The target is a bacterial glyoxalase/fosfomycin resistance/dioxygenase domain-containing protein.

Target sequence: MYLGHFSVSLAVKDIRKSLTFYEALGFEKLDGDVEQNWLILKSGEAKIGLFQGMFEEDLLTFNPSDARALEKALKDKGIEPETGTSGDEGPAHFVLKDPDGRTILVDQF

Starting antibody Fv, with heavy (HC) and light (LC) chains each numbered sequentially: VH: EVQLVQSGAEVKKPGSSVKVSCKASGGISPTSLISWVRQAPGQGLEWMGVILPKFRITNYAQKFQGRVTITADESTSTAYMELSSLRSEDTAVYYCARSSIHFPGFAYWGQGTLVTVSS VL: NFMLTQPHSVSESPGKTVTISCTRSSGSITSSFVQWYQQRPGSAPTTVIYENSERPSGVPDRFSGSIDSSSNSASLTISGLKTEDEADYYCQSLDVSLSESVFGGGTKLTVL

Predicted structure:
């Protein structure tokens, strides 16, 4: 089972302070607009998203090639998504909660 | 089965506006992006702008700033592109294309909408 | 603010290998990921490479993408050419400073 590429969407209180912090760690802007309160930063293979006022919590994100097949496999293992996929083919996403309530977005684009 | 379905072809007069729709099947995730890209006859692909539908955040190519408006209705999973003050040079096939905040690139494209501007 | 320059056309025989270049005019090709799209006549584009070298599901492994920092370019390589590969090919990347997507001018691939 392969969930695809991983990234994290961090809910931040002050995106400018956060940008300064992550730039000091060696991250560079890959996308987004600080004036629009969102940024995607990259350092090597590490990608993080910074979002001010958009998400209430951090999101763990995976981008698989086939979200519907993953959802089925997880259900077969007794893991029920909080929000399931819809339709039979094409783009899809589902949402999981881990045992500590962390939100996992599995998003096939 | 098409993942992005666009509205039909339109014939417009110079000076008017056009609004093209793009319905995303499978729903729109919080990190989904919808871009609009046009292609004039015999020409290459030209990016016009993008929306992050969840939060209605947009960015437009400088060439189209002031003439293009991109909107979305999350409840119907539909994005719209409106181009005003049409000229004959705006005759093109207009595509919507889907990507994600965390991954650049247009993974899915609509079928295209031909907009013809003629006097 | 930069341009992506592609050859106008390339041609090669079935079974052979072709490479299509995509050269960035200013700033580094490594500043942002490069995507490649295939467009057959009368059809919408489809993605054949994203993030420099990744293939979407359903794209055969004879399509590959690469980056050459020294020439400031990306390349799409198609091995084992088939007549169905005859199409226009576009590279694309993000201008990070403007938050705008930039397409190359396109390359017409003819399979003789």
């Amino acid at each position: 089972m392969y969930l695809g590429h991983f990234s994290v969407s961090l809910a931040v209180k002050d995106i400018r302070k956060s940008l300064t912090f992550y730039e000091a760690l060696g991250f560079e802007k890959l996308d987004g607009d600080v004036e629009q309160n969102w940024l995607i930063l990259k350092s090597g293979e590490a990608k993080i998203g910074l979002f001010q006022g958009m998400f209430e919590e951090d999101l763990l994100t995976f981008n698989p090639s086939d979200a519907r097949a993953l959802e089925k496999a997880l259900k077969d293992k007794g893991i029920e998504p909080e929000t399931g996929t819809s339709g039979d083919e094409g783009p899809a996403h589902f949402v999981l909660k881990d045992p500590d309530g962390r939100t996992i977005l599995v998003d096939q684009f | 089965e098409v993942q992005l379905v666009q509205s039909g072809a339109e014939v417009k007069k110079p000076g008017s506006s056009v609004k093209v729709s793009c319905k995303a099947s499978g729903g729109i995730s919080p990190t989904s992006l919808i871009s609009w890209v046009r292609q004039a006859p015999g020409q290459g692909l030209e990016w016009m702008g993008v929306i992050l539908p969840k939060f209605r955040i947009t960015n437009y190519a400088q060439k189209f700033q002031g003439r293009v408006t991109i909107t979305a209705d999350e409840s119907t999973s539909t994005a719209y592109m409106e181009l005003s003050s049409l000229r004959s040079e705006d005759t093109a096939v207009y595509y919507c294309a889907r990507s994600s905040i965390h991954f650049p690139g247009f993974a899915y494209w609509g079928q295209g909408t031909l907009v013809t501007v003629s006097s | 603010n930069f341009m992506l320059t592609q050859p106008h056309s390339v041609s090669e025989s079935p079974g052979k290998t072709v490479t299509i270049s995509c050269t960035r005019s200013s700033g580094s090709i490594t500043s942002s990921f490069v995507q490649w799209y295939q467009q057959r006549p009368g059809s919408a584009p489809t993605t054949v490479i994203y993030e420099n070298s990744e293939r979407p599901s359903g794209v055969p492994d004879r399509f590959s993408g690469s980056i050459d920092s020294s020439s400031n370019s990306a390349s799409l390589t198609i091995s084992g050419l088939k007549t169905e590969d005859e199409a226009d090919y576009y590279c694309q990347s993000l201008d990070v400073s403007l938050s705008e997507s930039v397409f190359g001018g396109g390359t017409k691939l003819t399979v003789l």

All structures and outcomes described here are computed predictions that have not been checked by measurement.

The first step is HC L52F in CDR-H2, where Leu52 makes no consistent contact with the target. Relative to the starting design, the edit is predicted to give a better binder. Phe52 rests against target Trp38, Phe51 and Phe55, so the larger ring probably reaches an aromatic patch that leucine does not. The edit is carried forward.

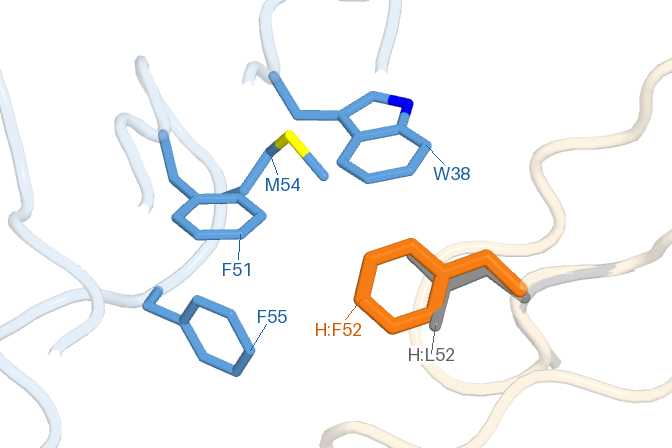
HC L52F beside target Trp38, Phe51, Met54 and Phe55, with the old side chain gray, the new one orange and target residues blue. The close-ups each come from a single predicted structure, whose polar contacts are dashed; the discussion ignores those that don't recur across predictions.

HC G26Y replaces a CDR-H1 glycine that only grazes target Arg68, Ser86, Pro91, Ala92 and His93. Put simply, the binder is expected to stick about as tightly as before. Tyr26 lies against target Gly87 and Glu89 and makes a backbone hydrogen bond to Ser86, but a ring on this loop may bury too little surface to matter. Gly26 stays.

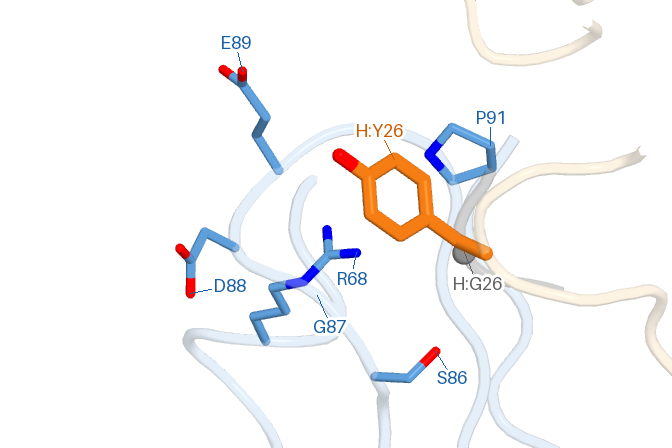
HC G26Y with target Arg68, Ser86, Gly87, Glu89 and Pro91.

LC E51D shortens a CDR-L2 side chain that forms a salt bridge with target Lys47. With this edit in the binder, predicted affinity rises. Asp51 keeps the bridge, although it sits near the like charge of target Glu45. LC Thr30 gains a backbone hydrogen bond to target Lys42, and LC Phe33 meets Lys47, while HC Ile57 and Thr58 lose contacts around target Gln36 and Met54. The shorter acid may draw the LC closer at some expense to CDR-H2. The edit joins the running best.

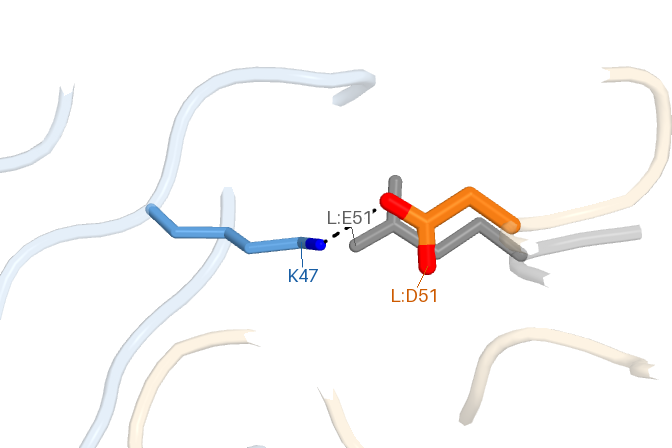
LC E51D with target Lys47.

LC S32Y enlarges a CDR-L1 serine that lightly brushes target Leu30 and Lys42. The edit amounts to a large downgrade in predicted binding. Tyr32 leans on Leu30, but the bond from LC Thr30 to target Lys42 disappears and the CDR-H2 contacts with target Gln36 and Met54 return. The bulky ring plausibly undoes the fit gained with Asp51. Ser32 is retained.

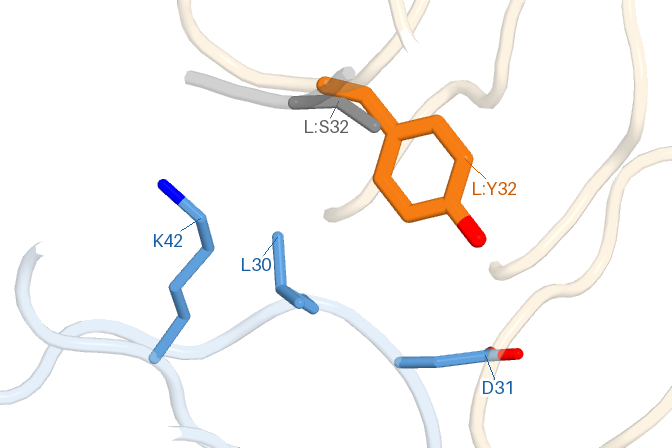
LC S32Y with target Leu30, Asp31 and Lys42.

LC D51Q removes the charge that pairs with target Lys47 and lies near Glu45. Relative to the running best, it is predicted to make a far poorer binder. Gln51 offers Lys47 only a hydrogen bond, and LC Thr30 and Phe33 lose their respective contacts with target Lys42 and Lys47. Taken with the glutamate result, this suggests that the position needs both negative charge and short reach. Asp51 stays.

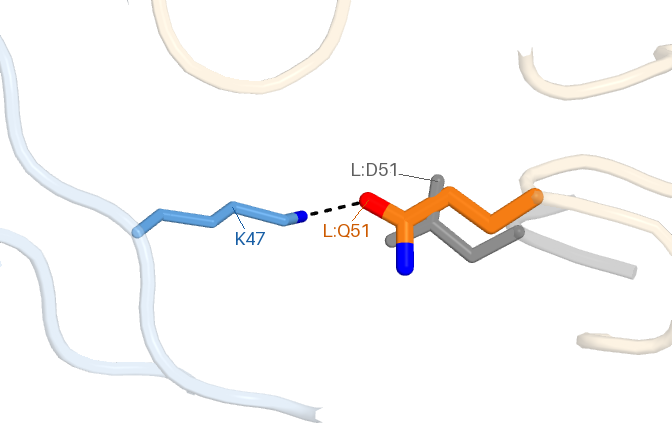
LC D51Q with target Lys47.

LC S32R puts a long, positive side chain in place of the serine that skims target Leu30 and Lys42. In short, the binder is expected to stick much less tightly. Arg32 donates a hydrogen bond to the backbone of target Lys29, and the CDR-H2 contacts with target Gln36 and Met54 again return. The LC Thr30 bond survives, so its loss cannot explain both results at this position. Size, which tyrosine and arginine share, is the likelier problem, and the edit is dropped.

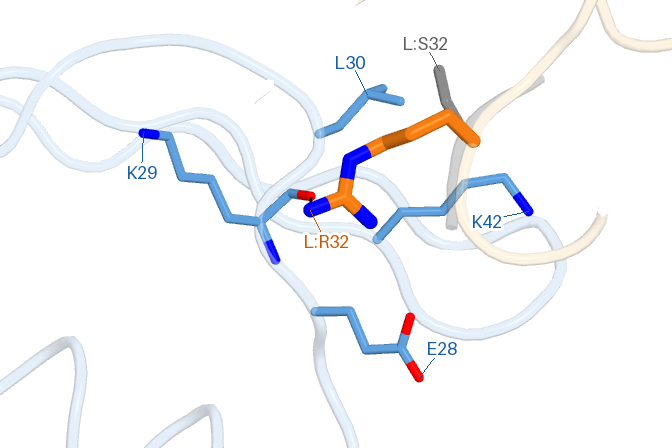
LC S32R with target Glu28, Lys29, Leu30 and Lys42.

The next step is HC H102F in CDR-H3. His102 sits against target Ser7 and Lys47, forms hydrogen bonds with Ser7 and the Val8 backbone, and makes a backbone hydrogen bond to Lys47. With phenylalanine in place, modelled affinity rises. Phe102 gives up the bonds to Ser7 and Val8, keeps the one to Lys47, and nestles among target Ser7, Ile40, Lys47 and Ile48. HC Pro30 also gains contact with target Phe55. Nonpolar burial against these strands appears to be worth more than histidine's polar bonds. The edit is carried forward.

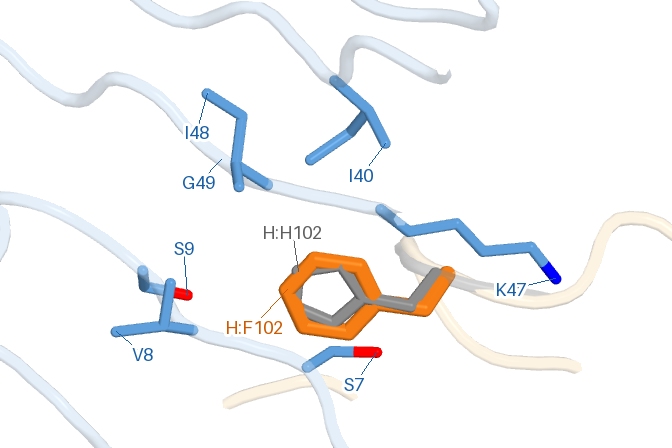
HC H102F with target Ser7, Val8, Ile40, Lys47 and Ile48.

HC T31S trims a methyl group from a CDR-H1 threonine that touches target Leu105 and hydrogen-bonds to Asp107. The edit is roughly neutral for predicted binding. Ser31 makes only glancing contact with target Thr61, Leu105 and Asp107. The loss may be tolerated because HC Ser29 and Pro30 still engage Asp107 and Leu105, respectively. The running best keeps Thr31.

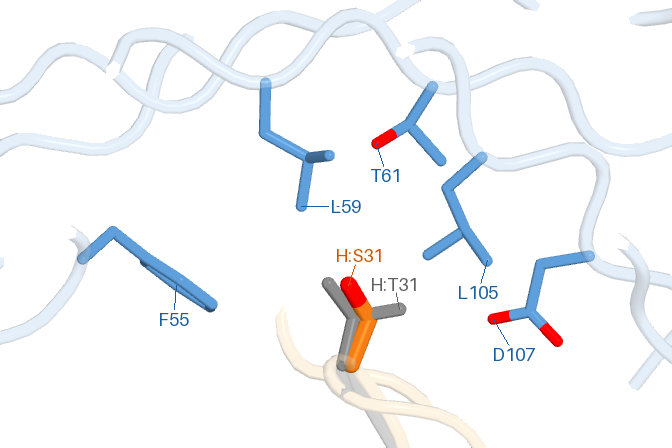
HC T31S with target Thr61, Leu105 and Asp107.

HC P30M replaces the neighboring proline, which lies against target Phe55 and Leu105. Relative to the running best, the result is predicted to be an about equivalent binder. Met30 keeps both partners and adds target Leu59, while HC Ser29 picks up Leu105. The extra contact may be offset by exchanging a rigid residue for a flexible one. Pro30 stays.

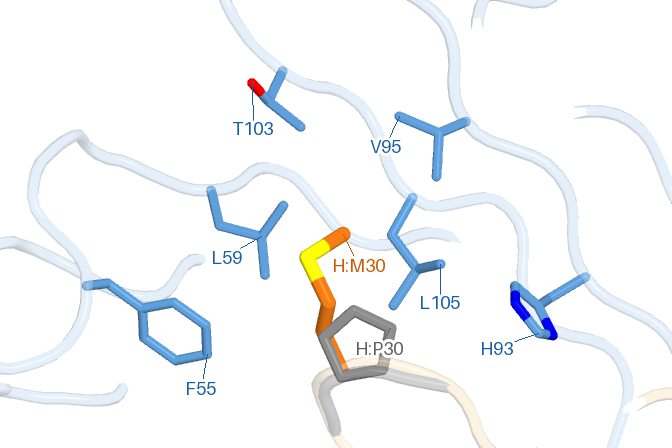
HC P30M with target Phe55, Leu59, His93 and Leu105.

HC F103Y adds a hydroxyl to a CDR-H3 ring that contacts target His5, Asn63 and Phe109. Put simply, the modelled binder holds on much as before. Tyr103 retains only the contact with Phe109, which may therefore be the one that matters most here. The edit is not adopted.

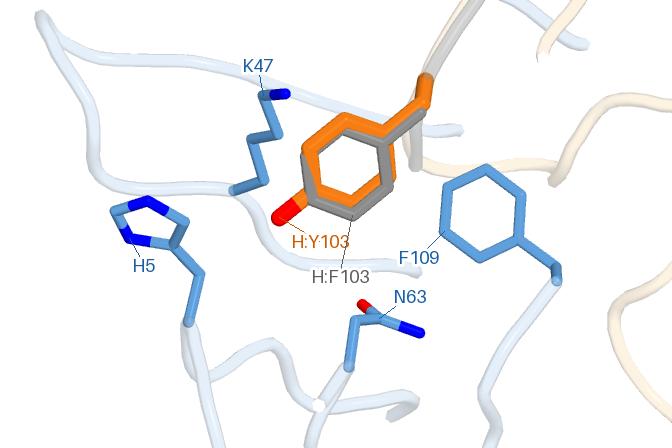
HC F103Y with target His5, Lys47, Asn63 and Phe109.

HC S99K introduces a positive charge at a CDR-H3 serine that scarcely reaches target Phe109. With the lysine in place, predicted affinity holds about steady. Lys99 forms a salt bridge with target Asp31. Elsewhere, HC Ile57 meets target Gln36, HC Pro104 meets target Leu30, and HC Glu1 no longer rests on target Glu89. The cost of desolvating and ordering a lysine may cancel the benefit of the bridge. Ser99 is retained.

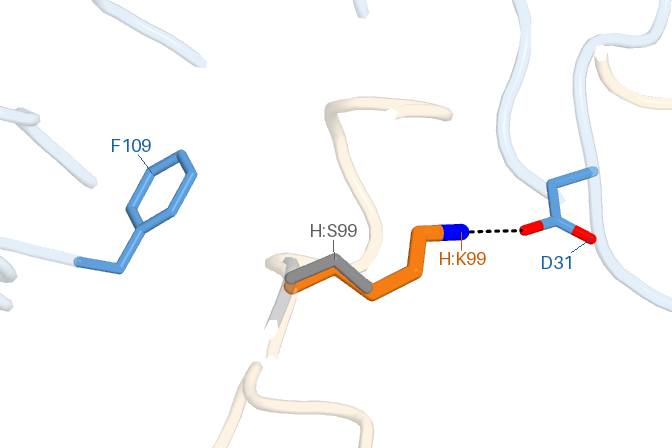
HC S99K with target Asp31 and Phe109.

HC Y108V removes a CDR-H3 ring that lies against target Pro91 and Phe109. This counts as an essentially neutral edit for computed binding. Val108 keeps Pro91 but loses Phe109, perhaps at little cost because HC Ser100, Phe103 and Ala107 also cover that residue. Tyr108 stays.

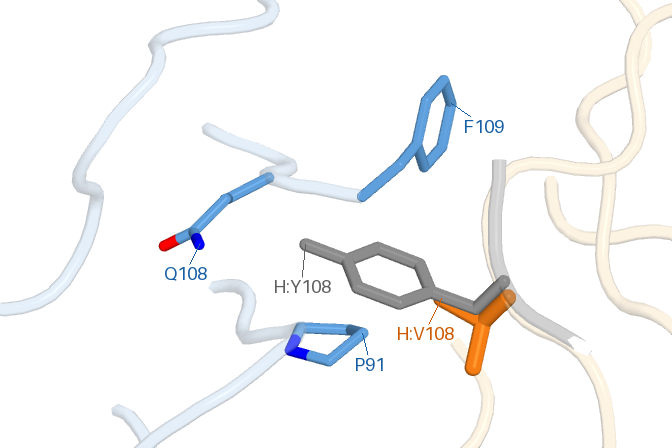
HC Y108V with target Pro91, Gln108 and Phe109.

HC I57F enlarges a CDR-H2 residue that, in the running best, has only marginal contact with target Gln36, Trp38 and Met54. Relative to that design, the edit is predicted to make a poorer binder. Phe57 presses more fully on the same residues, so the contacts alone do not explain the decline. The edit is dropped.

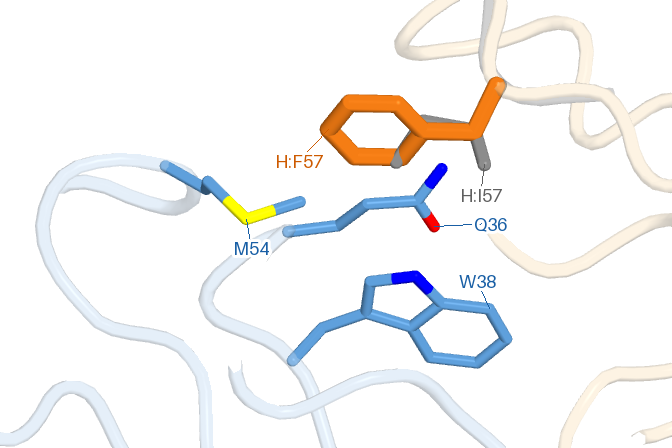
HC I57F with target Gln36, Trp38 and Met54.

HC S29Y replaces a CDR-H1 serine that sits against target His93 and hydrogen-bonds to Asp107. In plain terms, the binder is expected to stick less tightly. Tyr29 keeps His93 but loses the bond, HC Gln3 leaves target Gly90 and Pro91, and HC Pro30 leaves target Leu105. New contacts elsewhere, with target Gln36, Gly49 and Phe109, apparently do not compensate. The ring probably displaces its neighbors from a site suited to a small polar group. Ser29 stays.

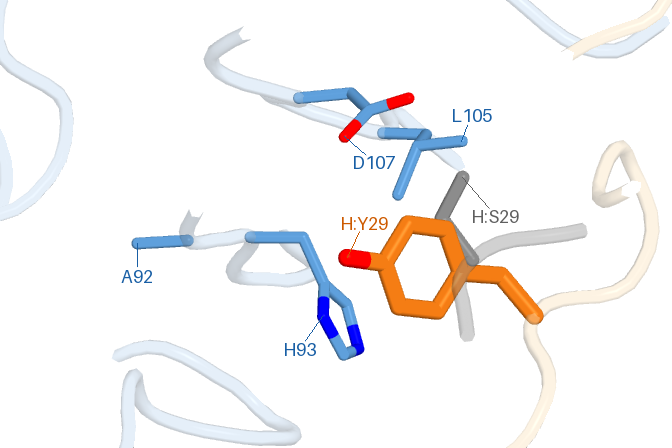
HC S29Y with target Ala92, His93, Leu105 and Asp107.

HC F102G removes the ring lodged among target Ser7, Ile40, Lys47 and Ile48. With this edit in the binder, predicted affinity falls. Gly102 makes backbone hydrogen bonds to target Asp31 and Lys47 but has no side chain to fill the space. Contacts from HC Pro30 to target Phe55, HC Phe103 to target His5 and LC Thr30 to target Lys42 also vanish, while CDR-H2 regains target Gln36 and Met54. As the comparison with histidine suggests, nonpolar bulk seems to anchor this position. Phe102 is retained.

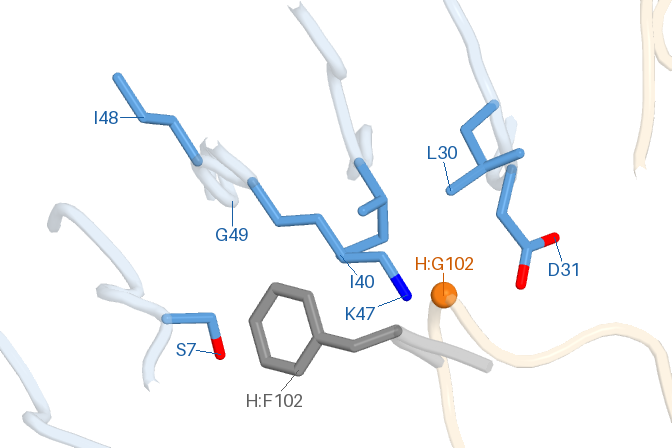
HC F102G with target Ser7, Asp31, Ile40, Lys47 and Ile48.

The best design overall combines HC L52F, LC E51D and HC H102F. It is predicted to bind far better than the starting design, and its interface is modelled with confidence.

Final sequence: VH: EVQLVQSGAEVKKPGSSVKVSCKASGGISPTSLISWVRQAPGQGLEWMGVIFPKFRITNYAQKFQGRVTITADESTSTAYMELSSLRSEDTAVYYCARSSIFFPGFAYWGQGTLVTVSS VL: NFMLTQPHSVSESPGKTVTISCTRSSGSITSSFVQWYQQRPGSAPTTVIYDNSERPSGVPDRFSGSIDSSSNSASLTISGLKTEDEADYYCQSLDVSLSESVFGGGTKLTVL

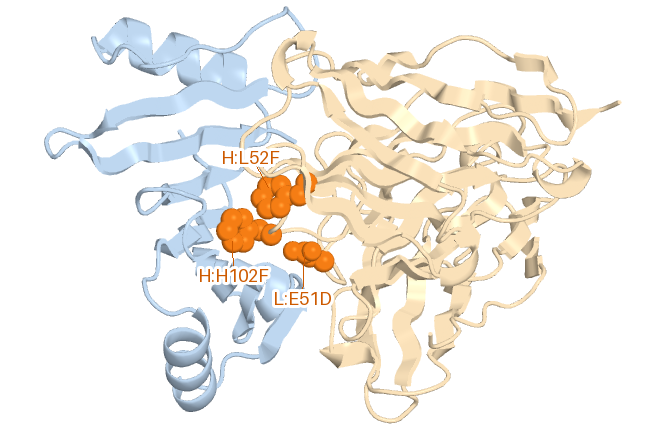
The final complex, with the target pale blue, the binder pale orange and the side chains from HC L52F, LC E51D and HC H102F as orange spheres.

Against this target, the predictions favor nonpolar rings at particular sites on its strands. HC Phe52 covers target Trp38 and Phe51, and HC Phe102 fills the space by target Ile40, Lys47 and Ile48, with the unedited HC Ile101 touching both patches. They also favor a short acid at LC position 51 to pair with target Lys47, where aspartate outperforms both glutamate and glutamine. Small residues are preferred at LC position 32 and at HC position 29, where serine bonds to target Asp107. HC positions 26, 30, 31, 99, 103 and 108 tolerate the edits tried, without clear gain.

The predictions argue most strongly against bulk at LC position 32 and loss of the charge at LC position 51. They also disfavor tyrosine at HC position 29, phenylalanine at HC position 57 and removal of the side chain at HC position 102. Added contact alone is a poor guide: closer engagement of target Gln36 by CDR-H2 accompanies several of the designs predicted to bind less well, and it does not appear to make up for a disturbed fit around target Lys42 and Lys47.